The surface covered by the binder spans a flexible-looking loop near the target's N terminus, the strand that follows it, and one face of a neighbouring helix. The target is a RelE/ParE family toxin from a type II toxin-antitoxin system of Candidatus Ratteibacteria, possibly one domain of the full protein, and the binder is a 121-residue nanobody. Every structure and effect described here comes from computational prediction of the complex, and none was measured.

Target sequence: MKNSGNSSGWGVKYPDDTKKVFKKFSRKEQEKIYSKIGELQTLQNPLSHHQVLPLIAELKGNWKLKWGNFRVVFELNSRKRIIEVALIERKTEGTYRKLKRR

Starting nanobody: QVQLQESGGGLVQAGGSLRLSCAASRSIDSFILMNWYRQPPGMQRELVATISSSGNTNYADSVKGRFTISRDRARNTVYLQMNSLKPEDTGVYYCNANGFDEETDLYLNYWGQGTQVTVSS

Predicted structure:
């Protein structure tokens, strides 16, 4: 109901597996990712962010935040106001072929 | 547990300068980002400037070339130097920090109480 002291908005949780992947990014890349997720944290509704899209099928209820060469998959715990980061990935160079994916 | 205290606001004539300060109760190196936001009268808060833990800075287009964010690690303080002030810069300026909170085990945003800046024509 009332604001908690000197903090507000959404908290972010990075599970251990996600932290391991994140540490493989450069420091500058890490700062860009933190900054972009920080944009979600300041919104009343993180899903209103223009770079957030829903995921479908077996990932229904998850969302992705995509910008530049980065993609973050997350869930919301609306009661606790927590953004739970499930995956952080970078587009890899030259390995994708659309026809081979099927 | 984290406290941010802004100071340096006030009334200034258009074309003048002010320097805002934000003193942190925790080492500023422990935050990922420190930011200045402002809230003009009757409007929503808007991001003005960012400084990352590595020292990289970024600015809103409306303040580029006029405002400079900086830090003093020894004083545990972040500054916003505001030059060539315009009436449009009037608003409450808030210090903001993003970082890991050991009590909740979450990355949180921390806010100061704000300092008023009024630029008269």
């Amino acid at each position: 109901m009332k604001n908690s002291g000197n903090s507000s908005g959404w908290g972010v949780k990075y599970p251990d597996d996600t932290k391991k992947v994140f540490k493989k990014f450069s420091r500058k890349e890490q700062e860009k990712i933190y900054s972009k997720i920080g944009e979600l944290q300041t919104l009343q509704n993180p899903l209103s962010h223009h770079q957030v899209l829903p995921l479908i099928a077996e990932l229904k209820g998850n969302w992705k935040l995509k910008w530049g060469n980065f993609r973050v998959v997350f869930e919301l715990n609306s009661r606790k106001r927590i953004i739970e980061v499930a995956l952080i990935e970078r587009k890899t160079e030259g390995t994708y072929r659309k026809l081979k994916r099927r | 547990q984290v406290q941010l205290q802004e100071s340096g606001g006030g009334l200034v004539q258009a074309g003048g300068s002010l320097r805002l300060s934000c003193a942190a109760s925790r080492s500023i190196d422990s935050f990922i980002l420190m930011n200045w936001y402002r809230q003009p009268p009757g409007m929503q808060r808007e991001l003005v400037a960012t400084i990352s833990s590595s020292g990289n800075t970024n600015y809103a287009d409306s303040v580029k070339g006029r405002f400079t964010i900086s830090r003093d690690r020894a004083r545990n303080t972040v500054y916003l130097q505001m030059n060539s002030l315009k009436p449009e810069d009037t608003g409450v300026y808030y210090c903001n920090a993003n970082g890991f909170d050991e009590e909740t085990d979450l990355y949180l945003n921390y806010w100061g109480q704000g300092t008023q800046v009024t630029v008269s024509s």

Residues are numbered sequentially along each chain, without an antibody numbering scheme. In the starting model, the nanobody's CDR3 ran along the target's loop and strand, from Asn6 to Tyr14, and also reached target Tyr34 and Gln41 on the helix. CDR1 lay against target Tyr34 and Ser35, while CDR2 met target Glu31.

All substitutions were in the nanobody. Each mutant was made from, and compared with, the best design up to that point, called the reference.

## Mutant 1: Ile32Leu

Ile32Leu, in CDR1, ranked about the same as the starting design, which remained the reference. Leucine rested against the target's Tyr34 as isoleucine had, although the binder's Tyr107 lost its contact with that ring. The two isomers apparently served about equally well here.

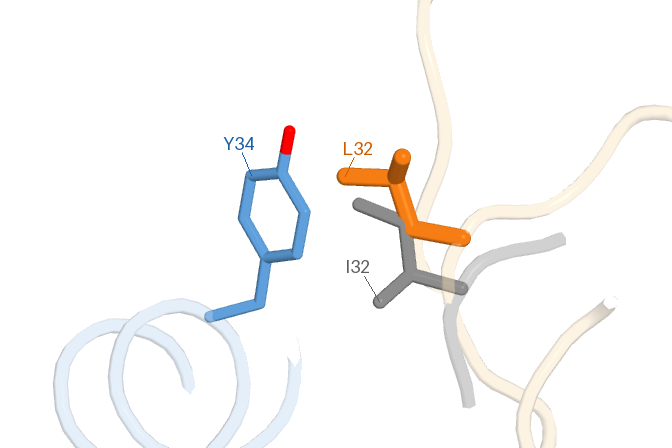
Ile32Leu beside target Tyr34, with the old side chain in gray, the new one in orange and target residues in blue. Here and below, any dashes link polar atoms that lie close in one sampled model; only those that persist from model to model count as bonds in the text.

## Mutant 2: Ile32Val

Ile32Val ranked better and became the reference. Valine, one carbon smaller, still touched the target's Tyr34. Elsewhere, the binder's Tyr107 gained a hydrogen bond to that tyrosine, and its Leu106 reached target Val12. The smaller side chain may have let CDR3 settle more closely than isoleucine or leucine allowed.

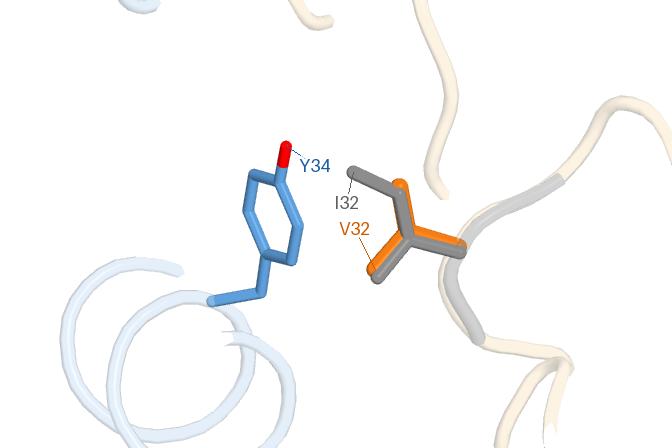
Ile32Val next to the target's Tyr34.

## Mutant 3: Tyr107Trp

Tyr107Trp, in CDR3, ranked far worse and was discarded. Tryptophan preserved the backbone hydrogen bonds to target Val12 and Gln41 and still lay against target Tyr14 and Tyr34, but the hydrogen bond to Tyr34 disappeared. The missing hydroxyl, the bulkier ring or both could account for the penalty.

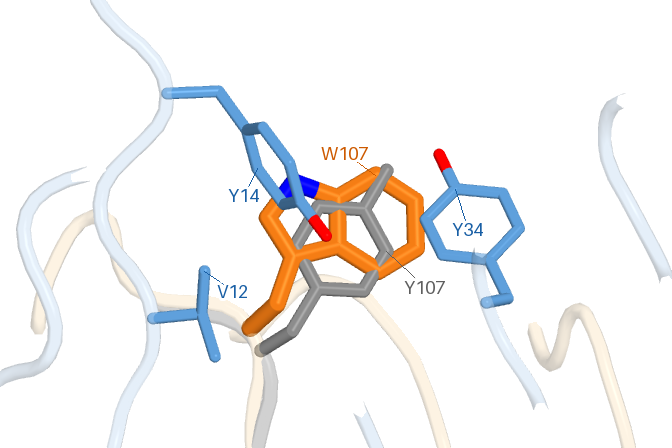
Tyr107Trp among target Val12, Tyr14 and Tyr34.

## Mutant 4: Asn98Leu

With Asn98Leu in CDR3, the ranking was essentially unchanged, and asparagine was kept. Its amide had hydrogen-bonded to the target's Gln41, whereas leucine leaned on the target's Tyr34. A new nonpolar contact seems to have roughly offset the lost polar one.

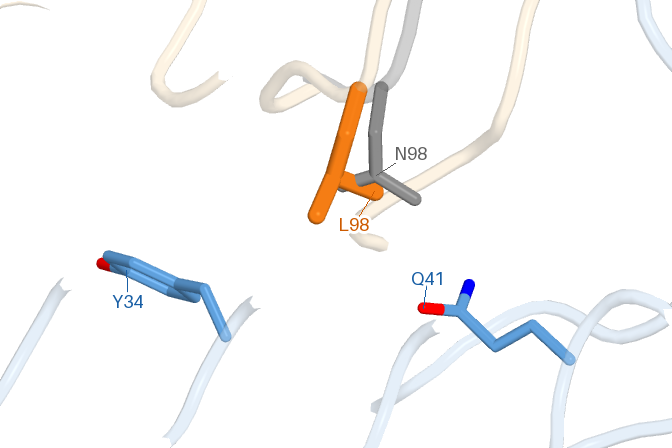
Asn98Leu with target Tyr34 and Gln41.

## Mutant 5: Asn109Leu

Asn109Leu, further along CDR3, ranked better and was carried forward. In the reference, asparagine had only grazed target Ser7, Ser8, Gly38, Gln41 and Thr42. Leucine made firm contact with the target's Gln41. Even polar residues offer carbon surfaces, and a hydrophobic side chain probably covered this patch better than a short amide did.

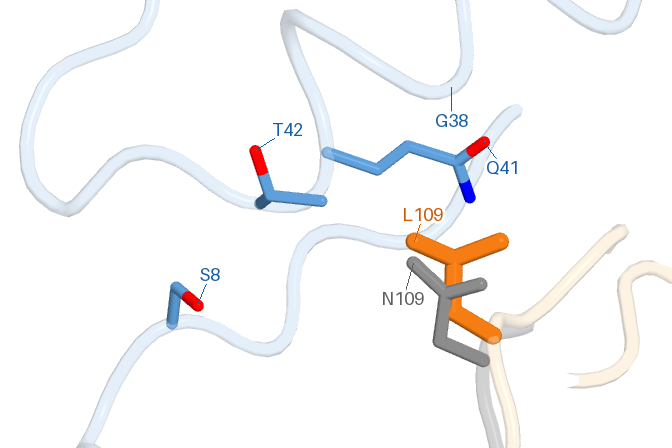
Asn109Leu near target Ser8, Gly38, Gln41 and Thr42.

## Mutant 6: Leu106Gln

The CDR3 substitution Leu106Gln ranked far worse, so leucine stayed. It had nestled among the target's Gly11, Val12, Lys13 and Ile82. Glutamine retained only the last two partners, and the binder moved on the target. This strand surface, including the hydrocarbon stem of the lysine, likely suits a nonpolar group better than an amide.

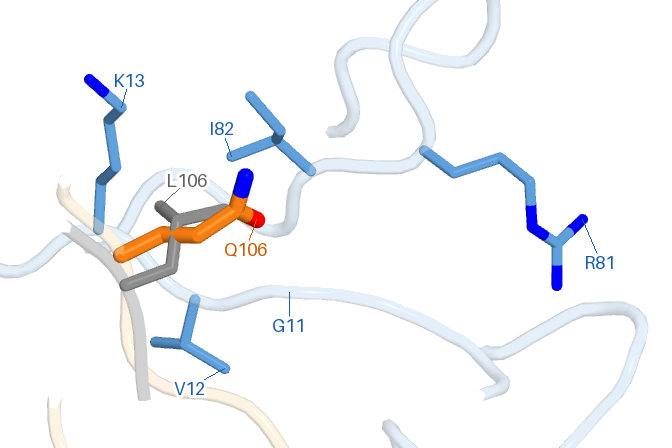
Leu106Gln with target Gly11, Val12, Lys13, Arg81 and Ile82.

## Mutant 7: Leu106Asn

Leu106Asn ranked far worse and was dropped. The binder could no longer be placed reliably, so no new contacts can be described. Asparagine resembles leucine in shape but is polar. Together with the glutamine result, this suggests that hydrophobic contact at position 106 helped anchor the whole complex.

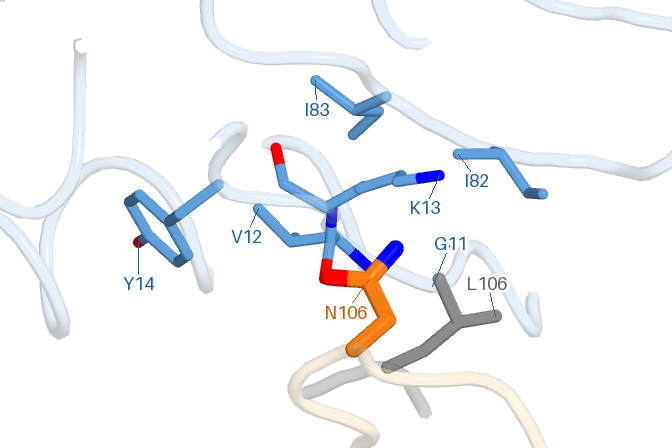
Leu106Asn, laid onto the reference pose, near target Gly11, Val12, Lys13, Tyr14, Ile82 and Ile83.

## Mutant 8: Leu33Ala

Leu33Ala, in CDR1, ranked level with the reference and was not adopted. Leucine had touched the target's Tyr34 and Ser35, while alanine had no consistent partner and the binder sat somewhat differently. Either those contacts contributed little or the repositioning made up for them.

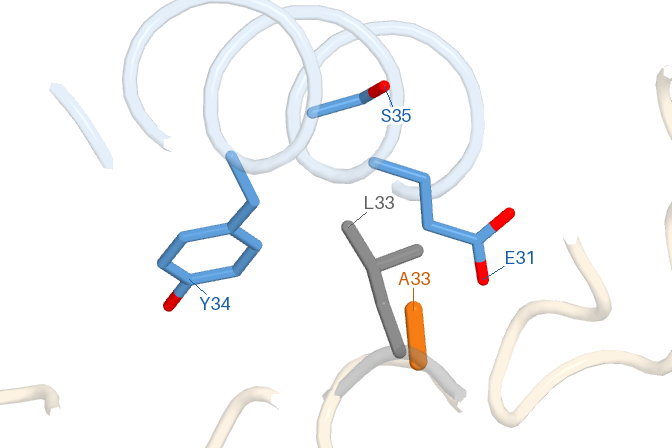
Leu33Ala facing target Glu31, Tyr34 and Ser35.

## Mutant 9: Ser52Ile

Ser52Ile, in CDR2, ranked far worse and was rejected. Serine had donated a hydrogen bond to the target's Glu31. Isoleucine still touched the glutamate but could not bond to it, and the binder's Ser54 lost its own hydrogen bond to that residue. Crowding a carboxylate with hydrocarbon while removing its polar partners was probably costly.

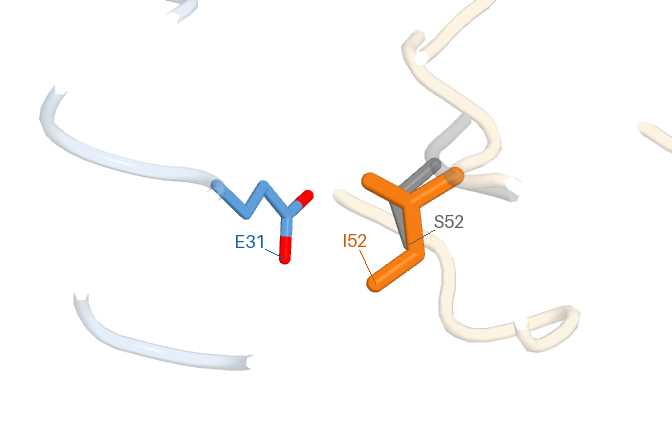
Ser52Ile against the target's Glu31.

## Mutant 10: Ser54Asp and Leu109Met

Together, Ser54Asp and Leu109Met ranked better, giving a new reference. In CDR2, Ser54 had touched target Arg27 and hydrogen-bonded to target Glu31. Aspartate formed a salt bridge with the arginine, though it also brought a negative charge near the glutamate.

Methionine, longer and more flexible than leucine, extended the contact from target Gln41 to Gly38 and Thr42, and its backbone bonded to that of target Ser8. The binder's Tyr110 also gained contact with target Ser7, and its Trp111 a hydrogen bond to target Ser8. Either substitution, or both, could have produced the gain.

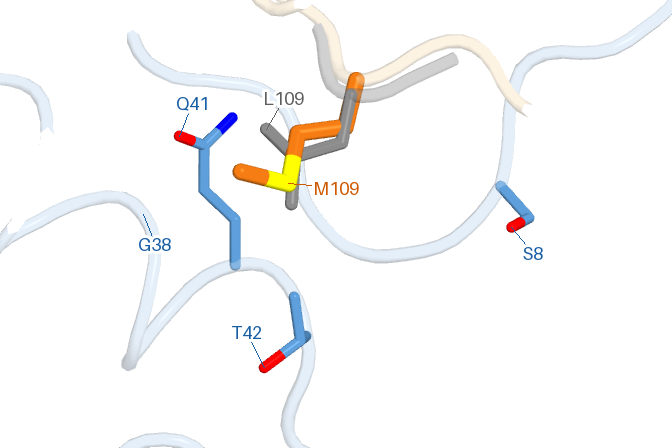
Leu109Met with target Ser8, Gly38, Gln41 and Thr42.

## Mutant 11: Val32Ile and Tyr110Trp

The pair Val32Ile and Tyr110Trp ranked worse, and neither was kept. Isoleucine still met the target's Tyr34. In CDR3, Tyr110 had rested on target Ser7, whereas tryptophan only brushed target Asn6. The binder's Leu106 and Leu108 also lost contact with target Val12 and Ser7, respectively. Since isoleucine had already ranked below valine, tryptophan cannot be assigned the blame alone.

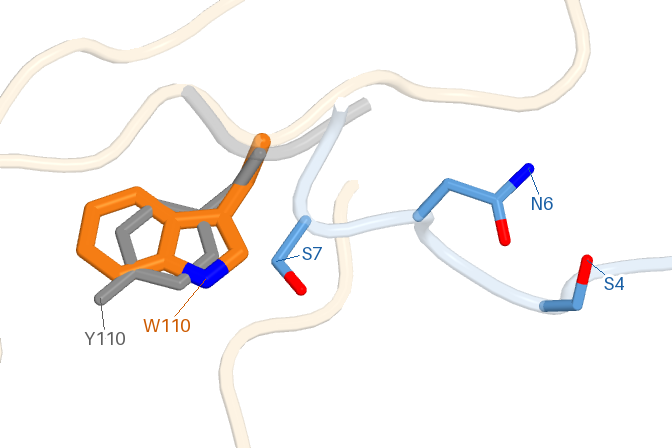
Tyr110Trp beside target Ser4, Asn6 and Ser7.

## Mutant 12: Asp54Pro

Asp54Pro ranked worse, leaving aspartate in place. Proline made only glancing contact with target Arg27 and Glu31, removing both the salt bridge and the nearby like charge. In the binder's framework, Tyr37 gained contact with target Thr42, but Trp111 lost its backbone bond to target Asn6. The salt bridge may have outweighed the repulsion, although proline's rigid backbone could also have mattered.

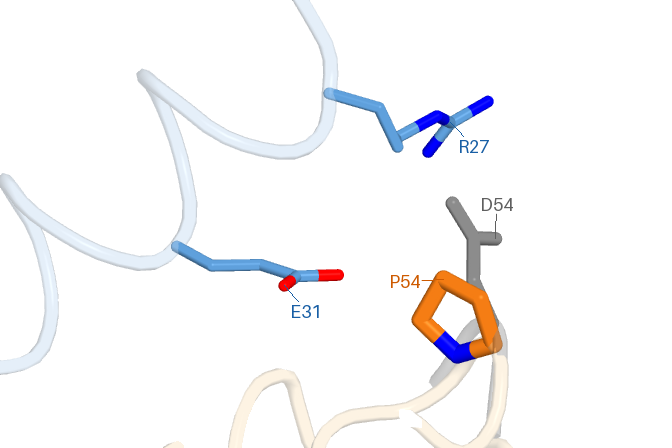
Asp54Pro near target Arg27 and Glu31.

## Mutant 13: Leu33Ile

Changing Leu33 to its isomer, Leu33Ile, gave a design that ranked worse and was set aside. Both side chains touched target Tyr34 and Ser35, so the contacts do not explain the drop. Given that alanine had been tolerated earlier, branching next to the backbone may have been the difficulty.

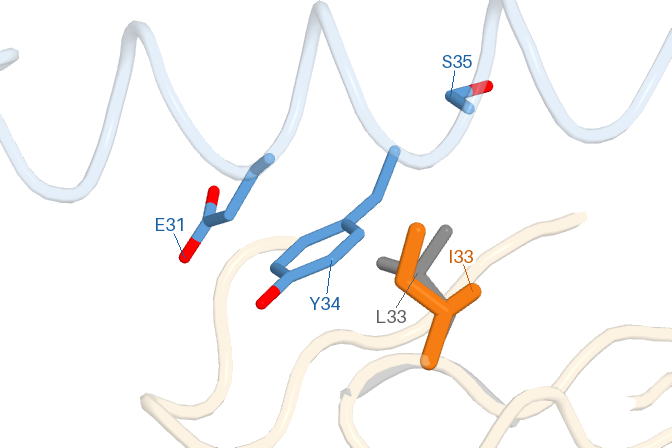
Leu33Ile with target Glu31, Tyr34 and Ser35.

## Mutant 14: Asp101Thr

Asp101Thr, in CDR3, ranked far worse and was not retained. Neither residue made lasting contact with the target, yet the neighbouring contacts changed. The binder's Phe100 reached target Tyr14 and Tyr34, and its Tyr107 leaned on target Val12, while its Leu106 lost target Val12 and Lys13. Aspartate may therefore have helped set the shape of the loop.

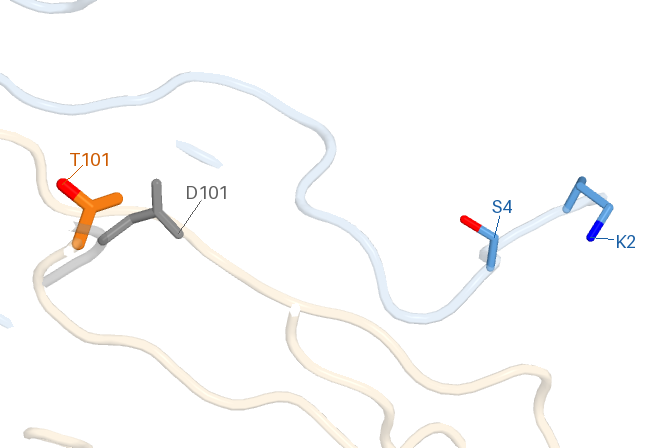
Asp101Thr with the target's Lys2 and Ser4.

## Mutant 15: Val32Ile and Tyr107Phe

Combining Val32Ile with Tyr107Phe ranked far worse, and the reference stood. Isoleucine kept the contact with target Tyr34. Phenylalanine matched tyrosine's contacts with target Val12, Tyr14, Tyr34 and Gln41, and the binder's Asp54 drew against target Arg27. These contacts leave the loss unexplained. A role for the hydroxyl would fit the tryptophan result, but this reference showed no bond from it, and isoleucine may have contributed.

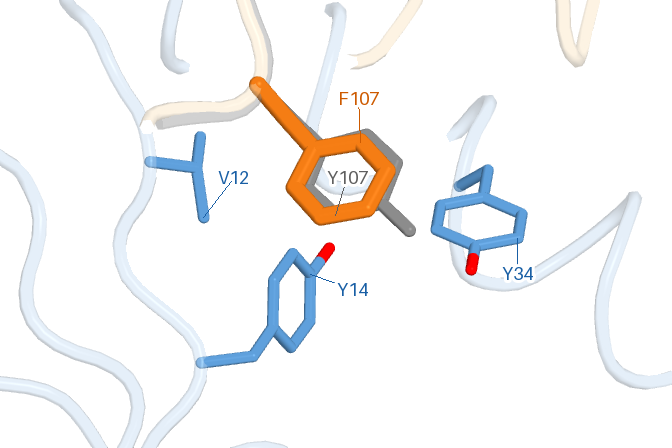
Tyr107Phe among target Val12, Tyr14 and Tyr34.

## Mutant 16: Asn58Asp and Asn98Leu

Asn58Asp with Asn98Leu made no real difference to the ranking, so neither was carried forward. Position 58, in CDR2, did not engage the target with either side chain. Leu98 again traded the hydrogen bond to target Gln41 for contact with target Tyr34, consistent with its neutral effect alone.

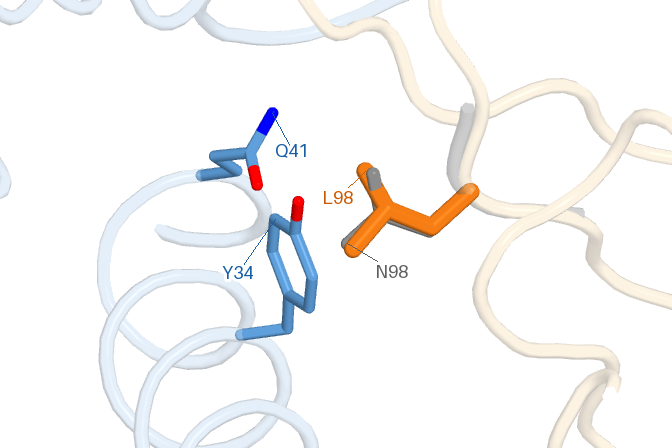
Asn98Leu between target Tyr34 and Gln41.

## Mutant 17: Val32Phe and Leu106Phe

The mutant carrying Val32Phe and Leu106Phe ranked far worse and was discarded. The binder adopted a different orientation. Phe32 touched target Glu31 as well as Tyr34, and position 106 left target Val12, Lys13 and Ile82 for Tyr14, Lys19, Phe22 and Lys23. One or both rings were perhaps too large for the original arrangement.

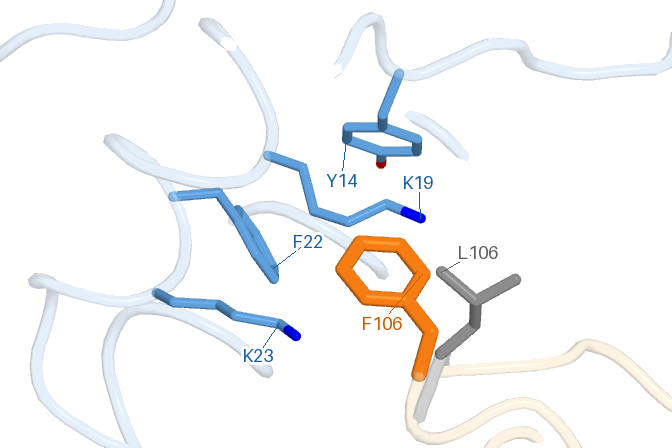
Leu106Phe, with the earlier binder laid onto the new pose, near target Tyr14, Lys19, Phe22 and Lys23.

## Mutant 18: Phe31Leu and Thr104Glu

Phe31Leu plus Thr104Glu ranked far worse, and both were dropped. Position 31, in CDR1, had no regular target partner before or after. In CDR3, Thr104 had touched target Lys2, but glutamate did not engage it despite the opposite charge. The binder's Leu106 also lost target Val12. These modest changes do not readily explain so large a fall.

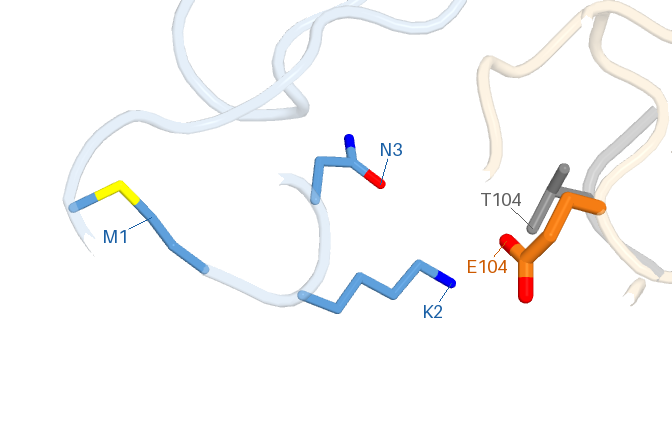
Thr104Glu near target Met1, Lys2 and Asn3.

## Mutant 19: Ser53Arg and Phe100Leu

Ser53Arg with Phe100Leu ranked better and became the reference. In CDR2, Ser53 had skimmed target Arg27, while arginine found no consistent partner. Position 100, in CDR3, had none with either side chain. The binder's Asp105 gained a salt bridge to target Lys19, although its Leu106 lost target Val12. The benefit was probably indirect and cannot be credited to either substitution alone.

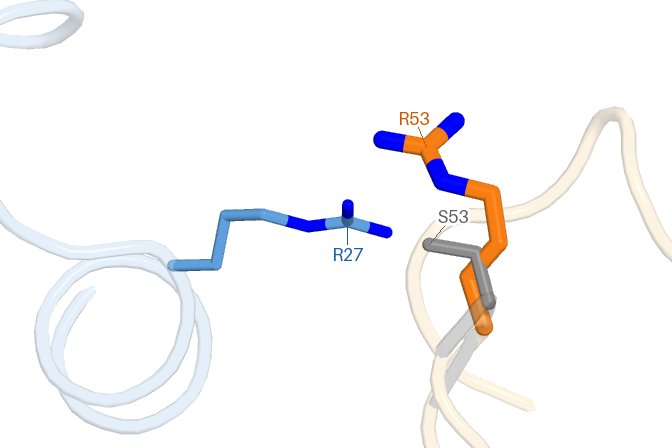
Ser53Arg near the target's Arg27.

## The resulting design

Mutant 19 was the best design overall. It ranked far better than the start, with a confidently predicted interface, and carried Ile32Val, Ser53Arg, Ser54Asp, Phe100Leu and Asn109Met.

Final nanobody: QVQLQESGGGLVQAGGSLRLSCAASRSIDSFVLMNWYRQPPGMQRELVATISRDGNTNYADSVKGRFTISRDRARNTVYLQMNSLKPEDTGVYYCNANGLDEETDLYLMYWGQGTQVTVSS

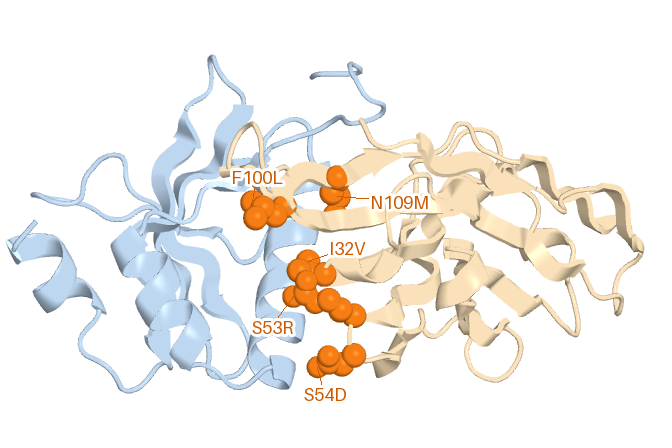
The final complex, with the target in pale blue, the binder in pale orange and side chains that differ from the start as orange spheres.

The predictions favored an interface carried by CDR3, with backbone hydrogen bonds to target Asn6, Ser8 and Val12. They favored leucine at binder position 106, against target Lys13 and Ile82, and tyrosine at 107, against target Tyr14 and Tyr34. Position 109 did better with a hydrophobic side chain, ultimately methionine across target Gly38, Gln41 and Thr42. Along the target's helix, the preferred binder residues were a small valine at 32 beside Tyr34, a hydrogen-bonding serine at 52 for Glu31, and aspartate over proline at 54 for Arg27. Position 98 accepted either asparagine or leucine.

The predictions argued against polar amides at binder position 106, tryptophan at 107, and isoleucine at 33 or 52. Phenylalanine at 32, 106 or 107 and tryptophan at 110 were also suspect, though each was tested only alongside another substitution. Finally, they favored keeping Asp101, which mattered even without a lasting contact with the target.